# Mutating a minibinder against glutathione S-transferase GST-4.5

The target was GST-4.5, a glutathione S-transferase from Enterobacterales. The binding site spanned two loops near its N-terminus, a helix and loop midway along the chain, and nearby helical surfaces. Every structure and outcome described here was computed, not measured.

Target sequence: MKVYTFPKSRSLRVLWVLEELRLNYETVRVDLLAAAPTVSSPHPQHKVPVLDDEGFVIFESAAICKYLCAKTARQRLYPAELRANAGVEQWLSFTLTELEPPLWALLKHTALLPDARKVAAVAEVARQEADVAITCLARQPFAPWITGETFTLADIFTAQNLMWATACGISLPPALEAYLQRCQAREAYQQAVMRNNG

Starting 85-residue minibinder: MREEFLKLVGIQTDAMYDILDVLYDNGFILTPLVAKFFSLGLEAKDFAREVLKNNTITEEAVEKMRRYNKRLEELAKKVKEEMKQ

In silico complex, binder last:
Amino acid sequence: MKVYTFPKSRSLRVLWVLEELRLNYETVRVDLLAAAPTVSSPHPQHKVPVLDDEGFVIFESAAICKYLCAKTARQRLYPAELRANAGVEQWLSFTLTELEPPLWALLKHTALLPDARKVAAVAEVARQEADVAITCLARQPFAPWITGETFTLADIFTAQNLMWATACGISLPPALEAYLQRCQAREAYQQAVMRNNG
Amino acid sequence: MREEFLKLVGIQTDAMYDILDVLYDNGFILTPLVAKFFSLGLEAKDFAREVLKNNTITEEAVEKMRRYNKRLEELAKKVKEEMKQ
């Protein structure tokens, strides 16, 4: 299996799943910062991550992560039981629709656009929306993970978004800071970050 | 001129990855100085892409790319000093 990656990007989600599942993989670092790249992503929009599983090419980090779980026996990241699965899907949907979009807009309008394309009002609204989503998360029990006793895809996506929040200078409530540290203490995370960042 | 321009684009790209590695080693925080560095680097990247796409590699384009690289080098030094504090 090959994963197309870029440092500090959403490709961490895929590498983290691969490490949690103890699957073998190669990384292909896409040259996203080059005006004339020598390594390009097969993504329709030239983004990362992309998984190439022996000729089966798939993009969207959530779709990739679910595919990897479904092909792996005895995994606990994406349970098949109806209500456990719905709990994971609930938080995946929340991260992808409520938390990530304002964080991505904030990143763009703070650092990831040329100054001429930054819009201060967009960054202000994005910060307010991120704060609302973070406040909602902080009310969760985290016992010790977002869906309960089992570490799941929901934790991987939530933790990755919280790292973006920290990168933007957002101070996390103490419960979320402790939760993020718990996620980052996992050996699979440490291996995935090393492989993703390079 | 094309060869020289591509060399300057490579210098810009290397500067961007060097600072990305510095952030990896020191925690990933987008301070105002780091944000300014990346915004300038992306501006330079967009300029270089447009020049290569349109094949408008002139003496002026080469000189503009040199000025971007000088500004990036100056900001990179400040970023590295900030990360040591």

Initially, binder helix 1 lay against target F6, P7, L33 and A34, the following loop reached target K8 and A167, and helix 2 ran along target A111 to K118. Each candidate was made from the current lead, meaning the best design so far, and compared with it. All mutations were in the binder.

## Y24L/A35N

Y24L/A35N was predicted to strengthen binding and became the current lead. Binder Y24 had rested against target N197, whereas leucine also reached P7 and K8. Binder N35 kept alanine's contact with target A111 and added T110. Both positions covered more surface, so either could have contributed.

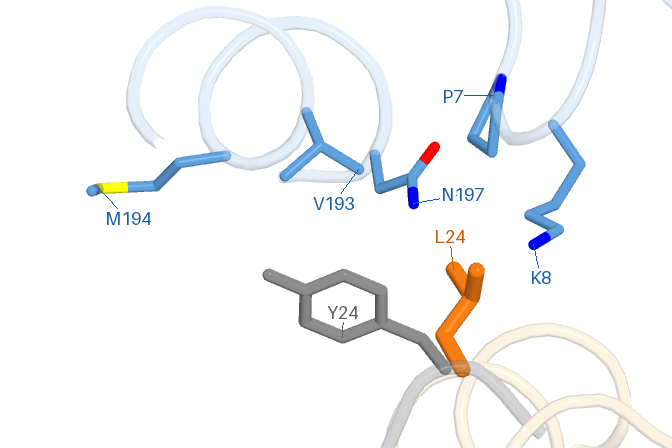
Y24L beside target P7, K8 and N197, with the old side chain gray, the new one orange and target residues blue. Only one of the repeated predictions is pictured each time, with dashes for its possible hydrogen bonds; only those that persist from model to model count as bonds in the text.

## M16D/L42P

M16D/L42P was a much poorer predicted binder. Binder M16 had contacted target L33, and binder L42 had covered target L112, L113 and P114, but the candidate had no reliable placement. A charge beside a hydrophobic residue and a proline within a helix were both plausible causes.

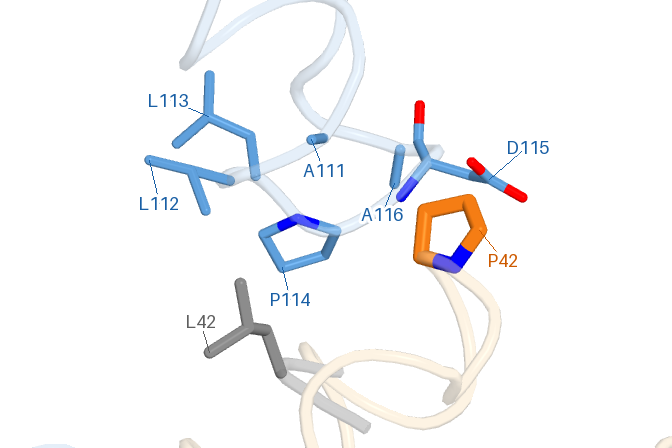
L42P laid onto the earlier design's pose, near target L112, L113 and P114.

## T13F/L42Q

With T13F/L42Q, the modelled interaction got far weaker, and no trustworthy binding arrangement emerged. Phenylalanine may have been too bulky where binder T13 met target A34, while glutamine put a polar amide in place of a leucine that had faced hydrophobic surface.

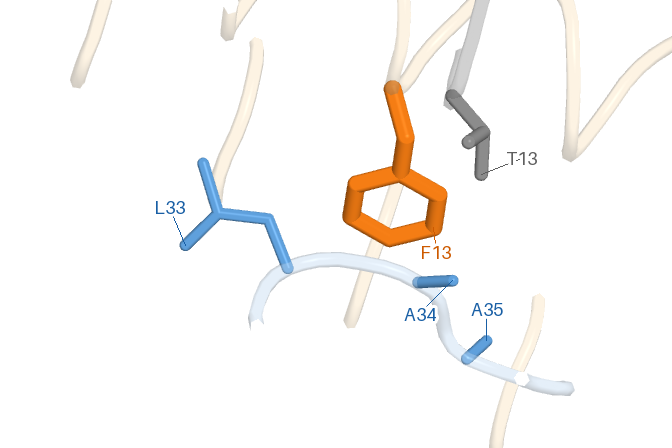
T13F next to target L33, A34 and A35.

## L20G/I29V

L20G/I29V was predicted to destabilize the complex. Glycine gave up the packing of binder L20 against target F6 and P7, and binder L24 lost target P7 too. Binder residue 29 only grazed the target before and after, so the missing leucine, perhaps with a more flexible helix, seemed the likelier cause.

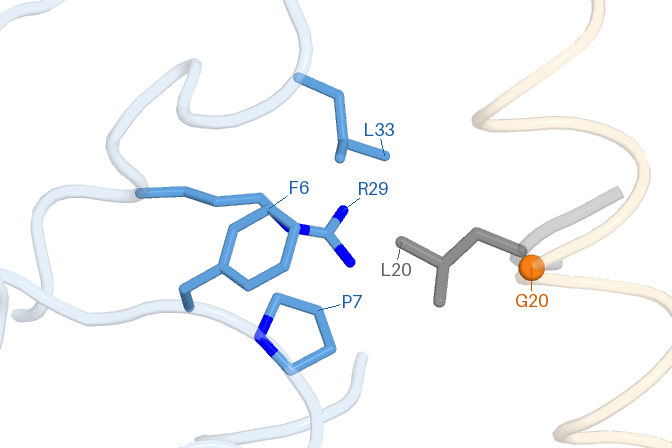
L20G with target F6, P7, R29 and L33.

## T13N/L42F

T13N/L42F was predicted to be beneficial, and both mutations were carried forward. Binder N13 met target A34 as threonine had. Binder F42 kept target L112 and P114 and exchanged L113 for L33. The ring thus bridged two separate stretches of the target, a plausible benefit, although its effect was not isolated.

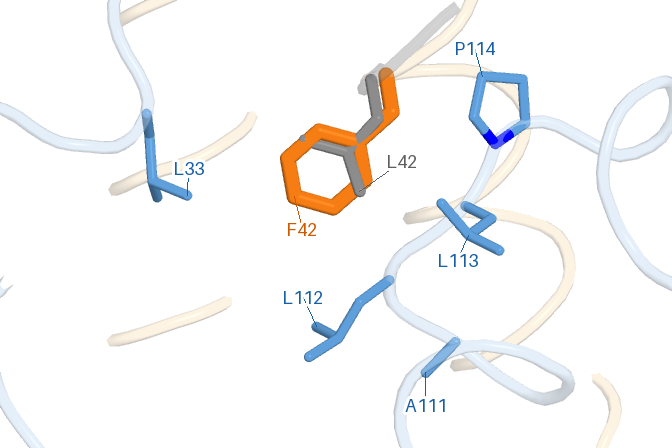
L42F among target L33, L112, L113 and P114.

## F28Y/N35A

F28Y/N35A was predicted to weaken binding greatly. Binder F28 had sat against target K8 and A167, and binder N35 against target T110 and A111, but the candidate could not be placed with confidence. Since the starting binder had docked with alanine at 35, suspicion fell more on the added tyrosine hydroxyl, which may have lacked room or a partner.

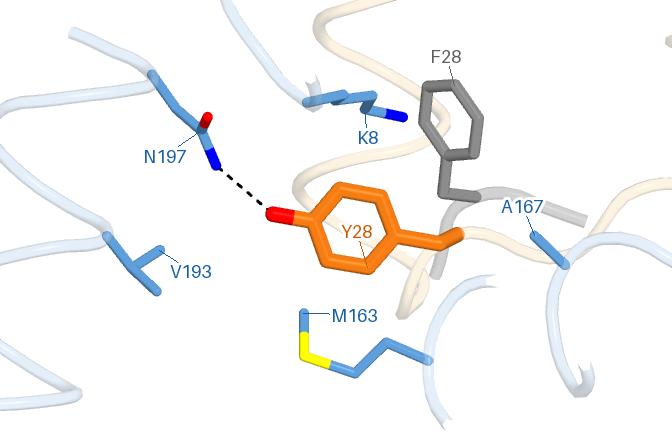
F28Y near target K8, M163 and A167.

## L20F/K53E

L20F/K53E gave a poorer predicted binder. Binder F20 retained target F6 and P7 and added K8 and L33, yet binder F28 lost target A167 and binder F42 lost target P114. The larger ring may have gained local contact by shifting the rest of the interface. Neither residue at binder position 53 made a lasting contact.

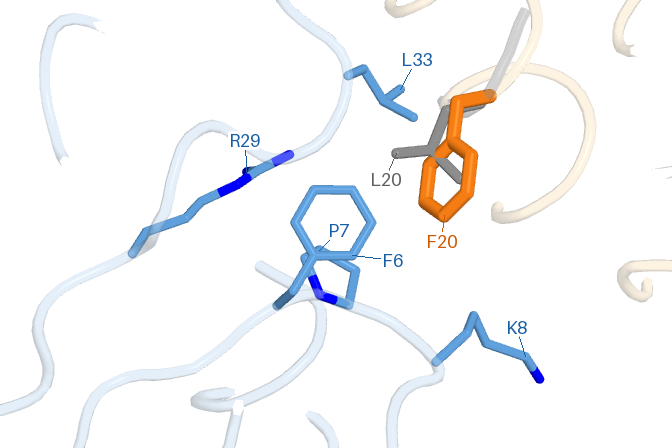
L20F surrounded by target F6, P7, K8 and L33.

## Y17W/F42V

Y17W/F42V was predicted to be strongly deleterious, leaving no dependable model of the complex. Binder Y17 had packed against target F6 and L33 while hydrogen-bonding to D31 and the L33 backbone. Tryptophan probably could not reproduce that geometry, and valine was probably too short to span target L33 and L112 as binder F42 had.

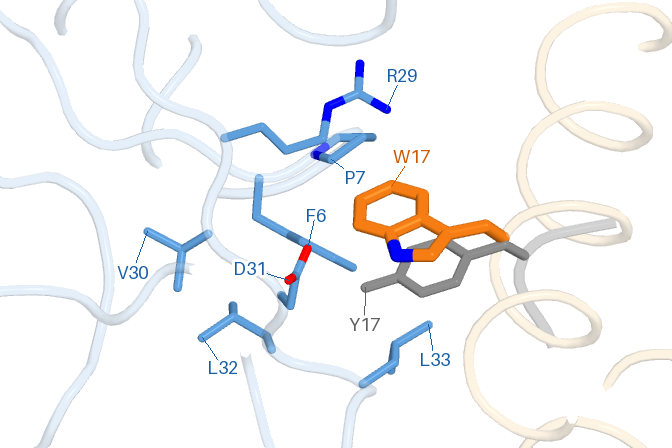
Y17W facing target F6, D31, L32 and L33.

## Q12R/R49D

The modelled interaction got stronger with Q12R/R49D, which became the current lead. Binder Q12 had made no persistent contact, whereas arginine hydrogen-bonded to the target L33 backbone. Binder R49 had only brushed target A34 and A35, whereas aspartate hydrogen-bonded to the A36 backbone.

Target A35 also gained packing from binder V9 and a backbone hydrogen bond from binder N13, although binder K45 lost its hold on target L32 and L33. Loops often leave backbone groups free for polar side chains, which may explain the net gain.

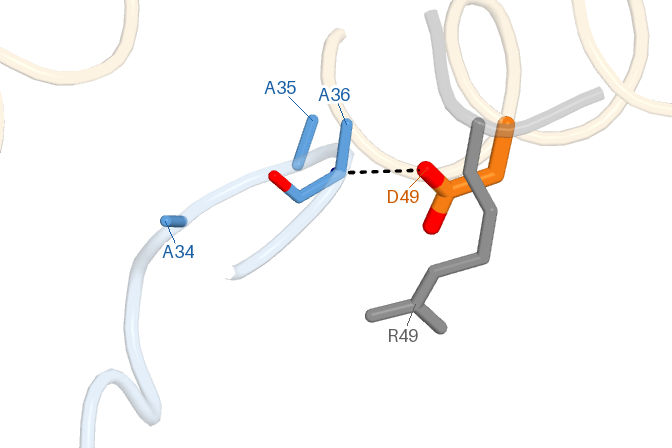
R49D alongside target A34, A35 and A36.

## R12W/N35L

R12W/N35L was predicted to destabilize the complex severely, and its placement was uncertain. It removed the arginine that bonded to the target L33 backbone and the small amide beside target T110 and A111. Hydrophobic replacements may have suited these spots poorly, but their effects could not be separated.

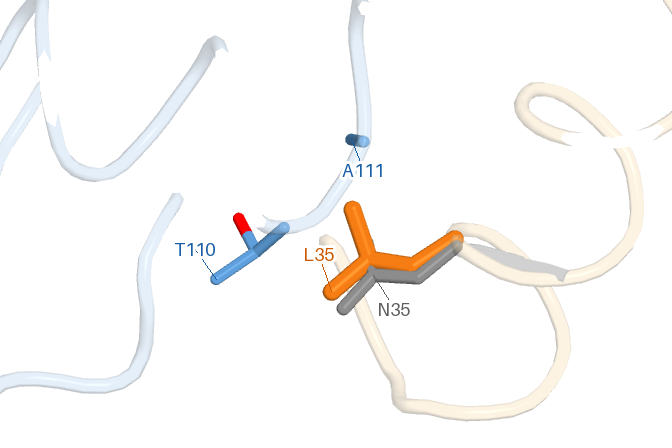
N35L superimposed on the earlier design's pose, beside target T110 and A111.

## F38D/E43V

F38D/E43V was a far poorer predicted binder, with no convincing docked arrangement. Binder F38 had only skimmed target L33 and A111, and binder E43 had leaned on target P114. These modest contacts did not explain so large a drop. Possibly F38 supported the binder's own fold, or aspartate was costly near nonpolar surface.

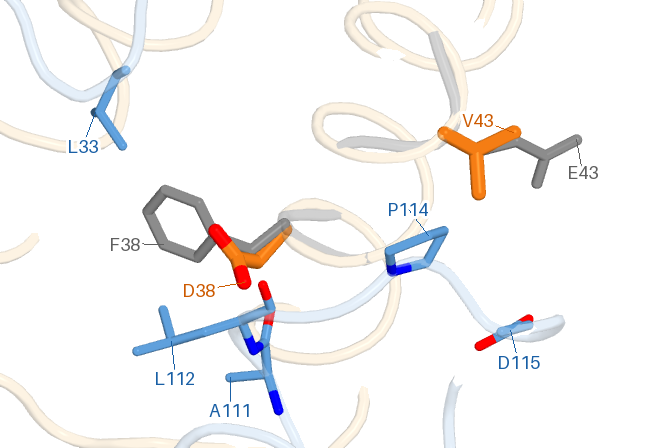
F38D/E43V overlaid on the earlier design's pose, with target L33, A111 and P114.

## Y17A/D21E

Predicted binding weakened sharply with Y17A/D21E. Alanine lost all the packing of binder Y17, along with its hydrogen bonds to target D31 and the L32 and L33 backbone. Binder E21 lost only a glancing contact with target R29, making the tyrosine the likelier cause. New hydrogen bonds from binder N35 and S39 did not compensate.

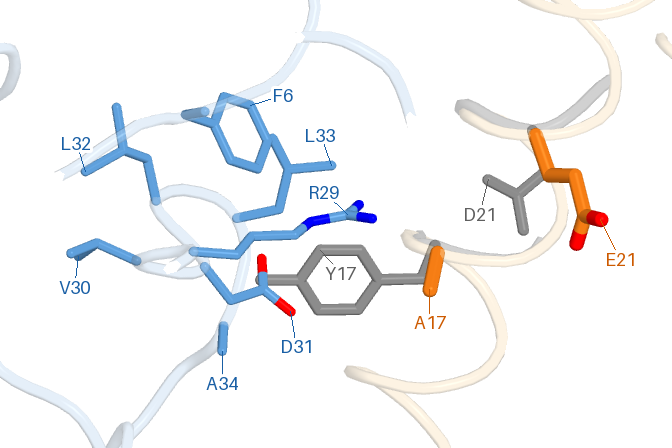
Y17A/D21E opposite target F6, R29, D31 and L33.

## S39R/F42M

S39R/F42M was predicted to be deleterious. Binder S39 had hydrogen-bonded to target K118 and the L113 backbone. Arginine instead bonded to the target T110 backbone and formed a salt bridge with D115, but brought its positive charge close to K118. Binder M42 traded target L33 for P114, and binder Y17 lost its bonds to target D31 and L32. Repulsion and the missing aromatic bridge may have outweighed the gains.

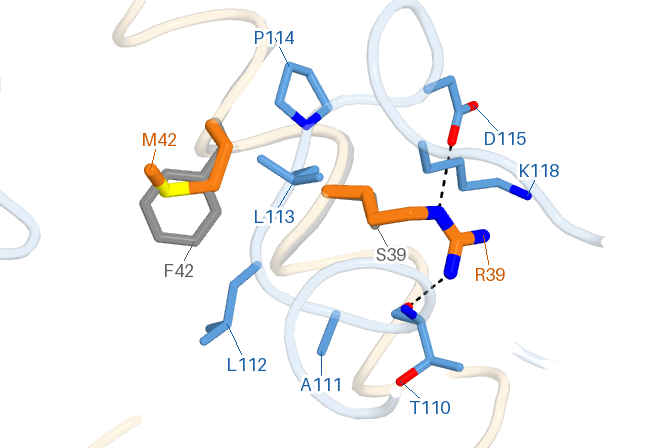
S39R/F42M near target T110, L112, P114, D115 and K118.

## I29V/L33S

I29V/L33S was predicted to be roughly neutral, so the current lead stayed. Binder I29 had by now packed against target T166, while valine merely grazed A167. The binder's own residue 33 had no stable target contact in either form. Binder Y17 again lost its bonds to target D31 and L32, suggesting that this loss alone need not be costly.

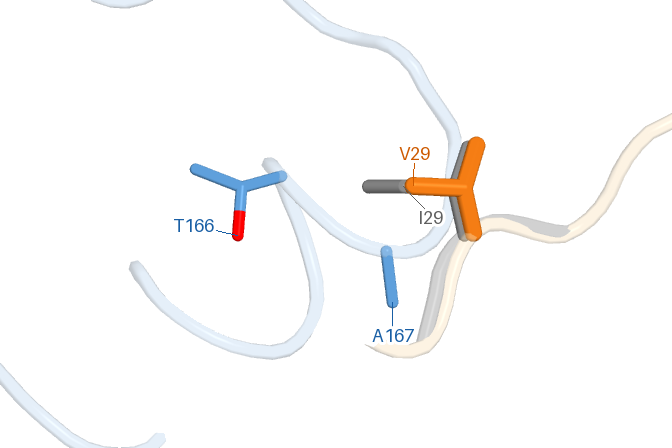
I29V beside target T166 and A167.

## V9W/F42M

With V9W/F42M, the modelled interaction got weaker. Binder W9 reached only target A35, as valine had. Binder M42 contacted target P114 instead of L33 and L112, and the same binder Y17 bonds disappeared. Both methionine candidates had lost the link from this position to target L33, which supported, without proving, a preference for phenylalanine.

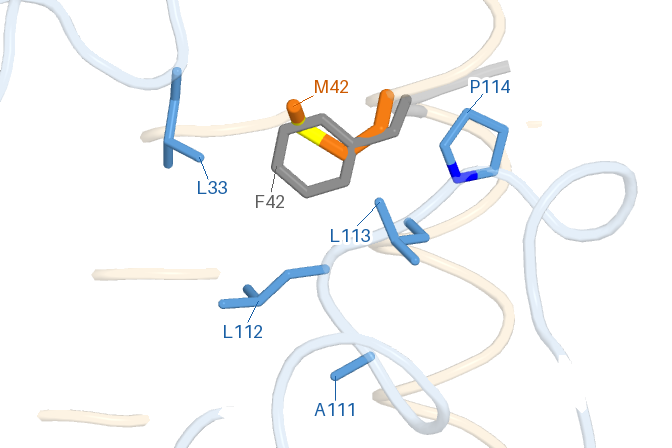
F42M with target L33, L112 and P114.

## F28L/K45G

F28L/K45G was predicted to weaken binding markedly. Binder L28 kept target K8 but lost A167. Binder K45 had lain along target A34 and A35, whereas glycine scarcely reached A35 and may also have loosened helix 2. Binder Y17 lost the same bonds again, and new packing of binder D49 against target A35 did not make up the difference.

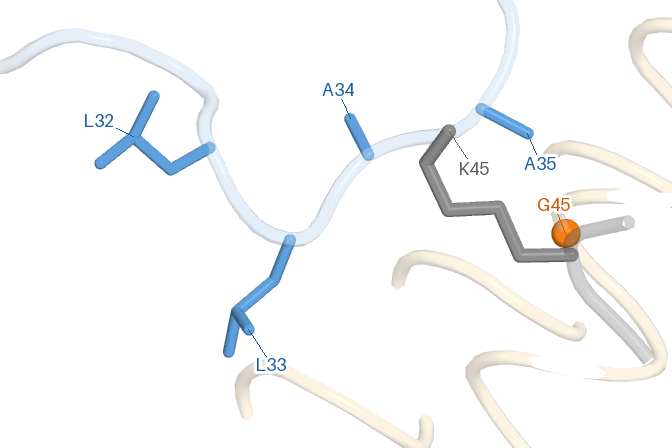
K45G next to target L32, L33, A34 and A35.

## The resulting design

The best design carried Q12R/T13N/Y24L/A35N/L42F/R49D. It was a far better predicted binder than the starting design, with a confidently modelled interface.

Final sequence: MREEFLKLVGIRNDAMYDILDVLLDNGFILTPLVNKFFSLGFEAKDFADEVLKNNTITEEAVEKMRRYNKRLEELAKKVKEEMKQ

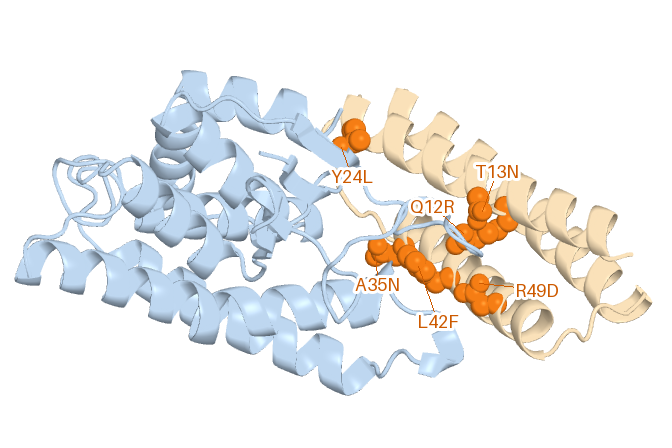
The whole final complex, with the target pale blue, the binder pale orange and side chains that differ from the start as orange spheres.

## What the predictions favored

The predictions favored a closely fitted hydrophobic center. Binder M16, Y17, L20 and F42 gathered around target L33, with Y17 adding hydrogen bonds and F42 bridging to target L112. Binder leucines at 20 and 24 covered target P7, while binder F28 and L30 held target A167, the latter partly through its backbone.

Around that center, they favored polar side chains able to reach the target backbone: binder R12, N13 and D49 along target L33 to A36, and binder S39 at target L113. Binder N35 fitted against target T110 and A111, binder K45 covered target A34 and A35, and binder D46 paired with target R117.

Because mutations came in pairs, the things to avoid remained inferences. On the binder, they included stripping side chains from 17, 20 or 45, enlarging 17 or 20, replacing F28, placing aspartate at 16 or 38, and putting proline, a polar group or a smaller side chain at 42. Positive charge near target K118 also looked unfavorable, and extra local contacts did not ensure stronger predicted binding when packing elsewhere was lost.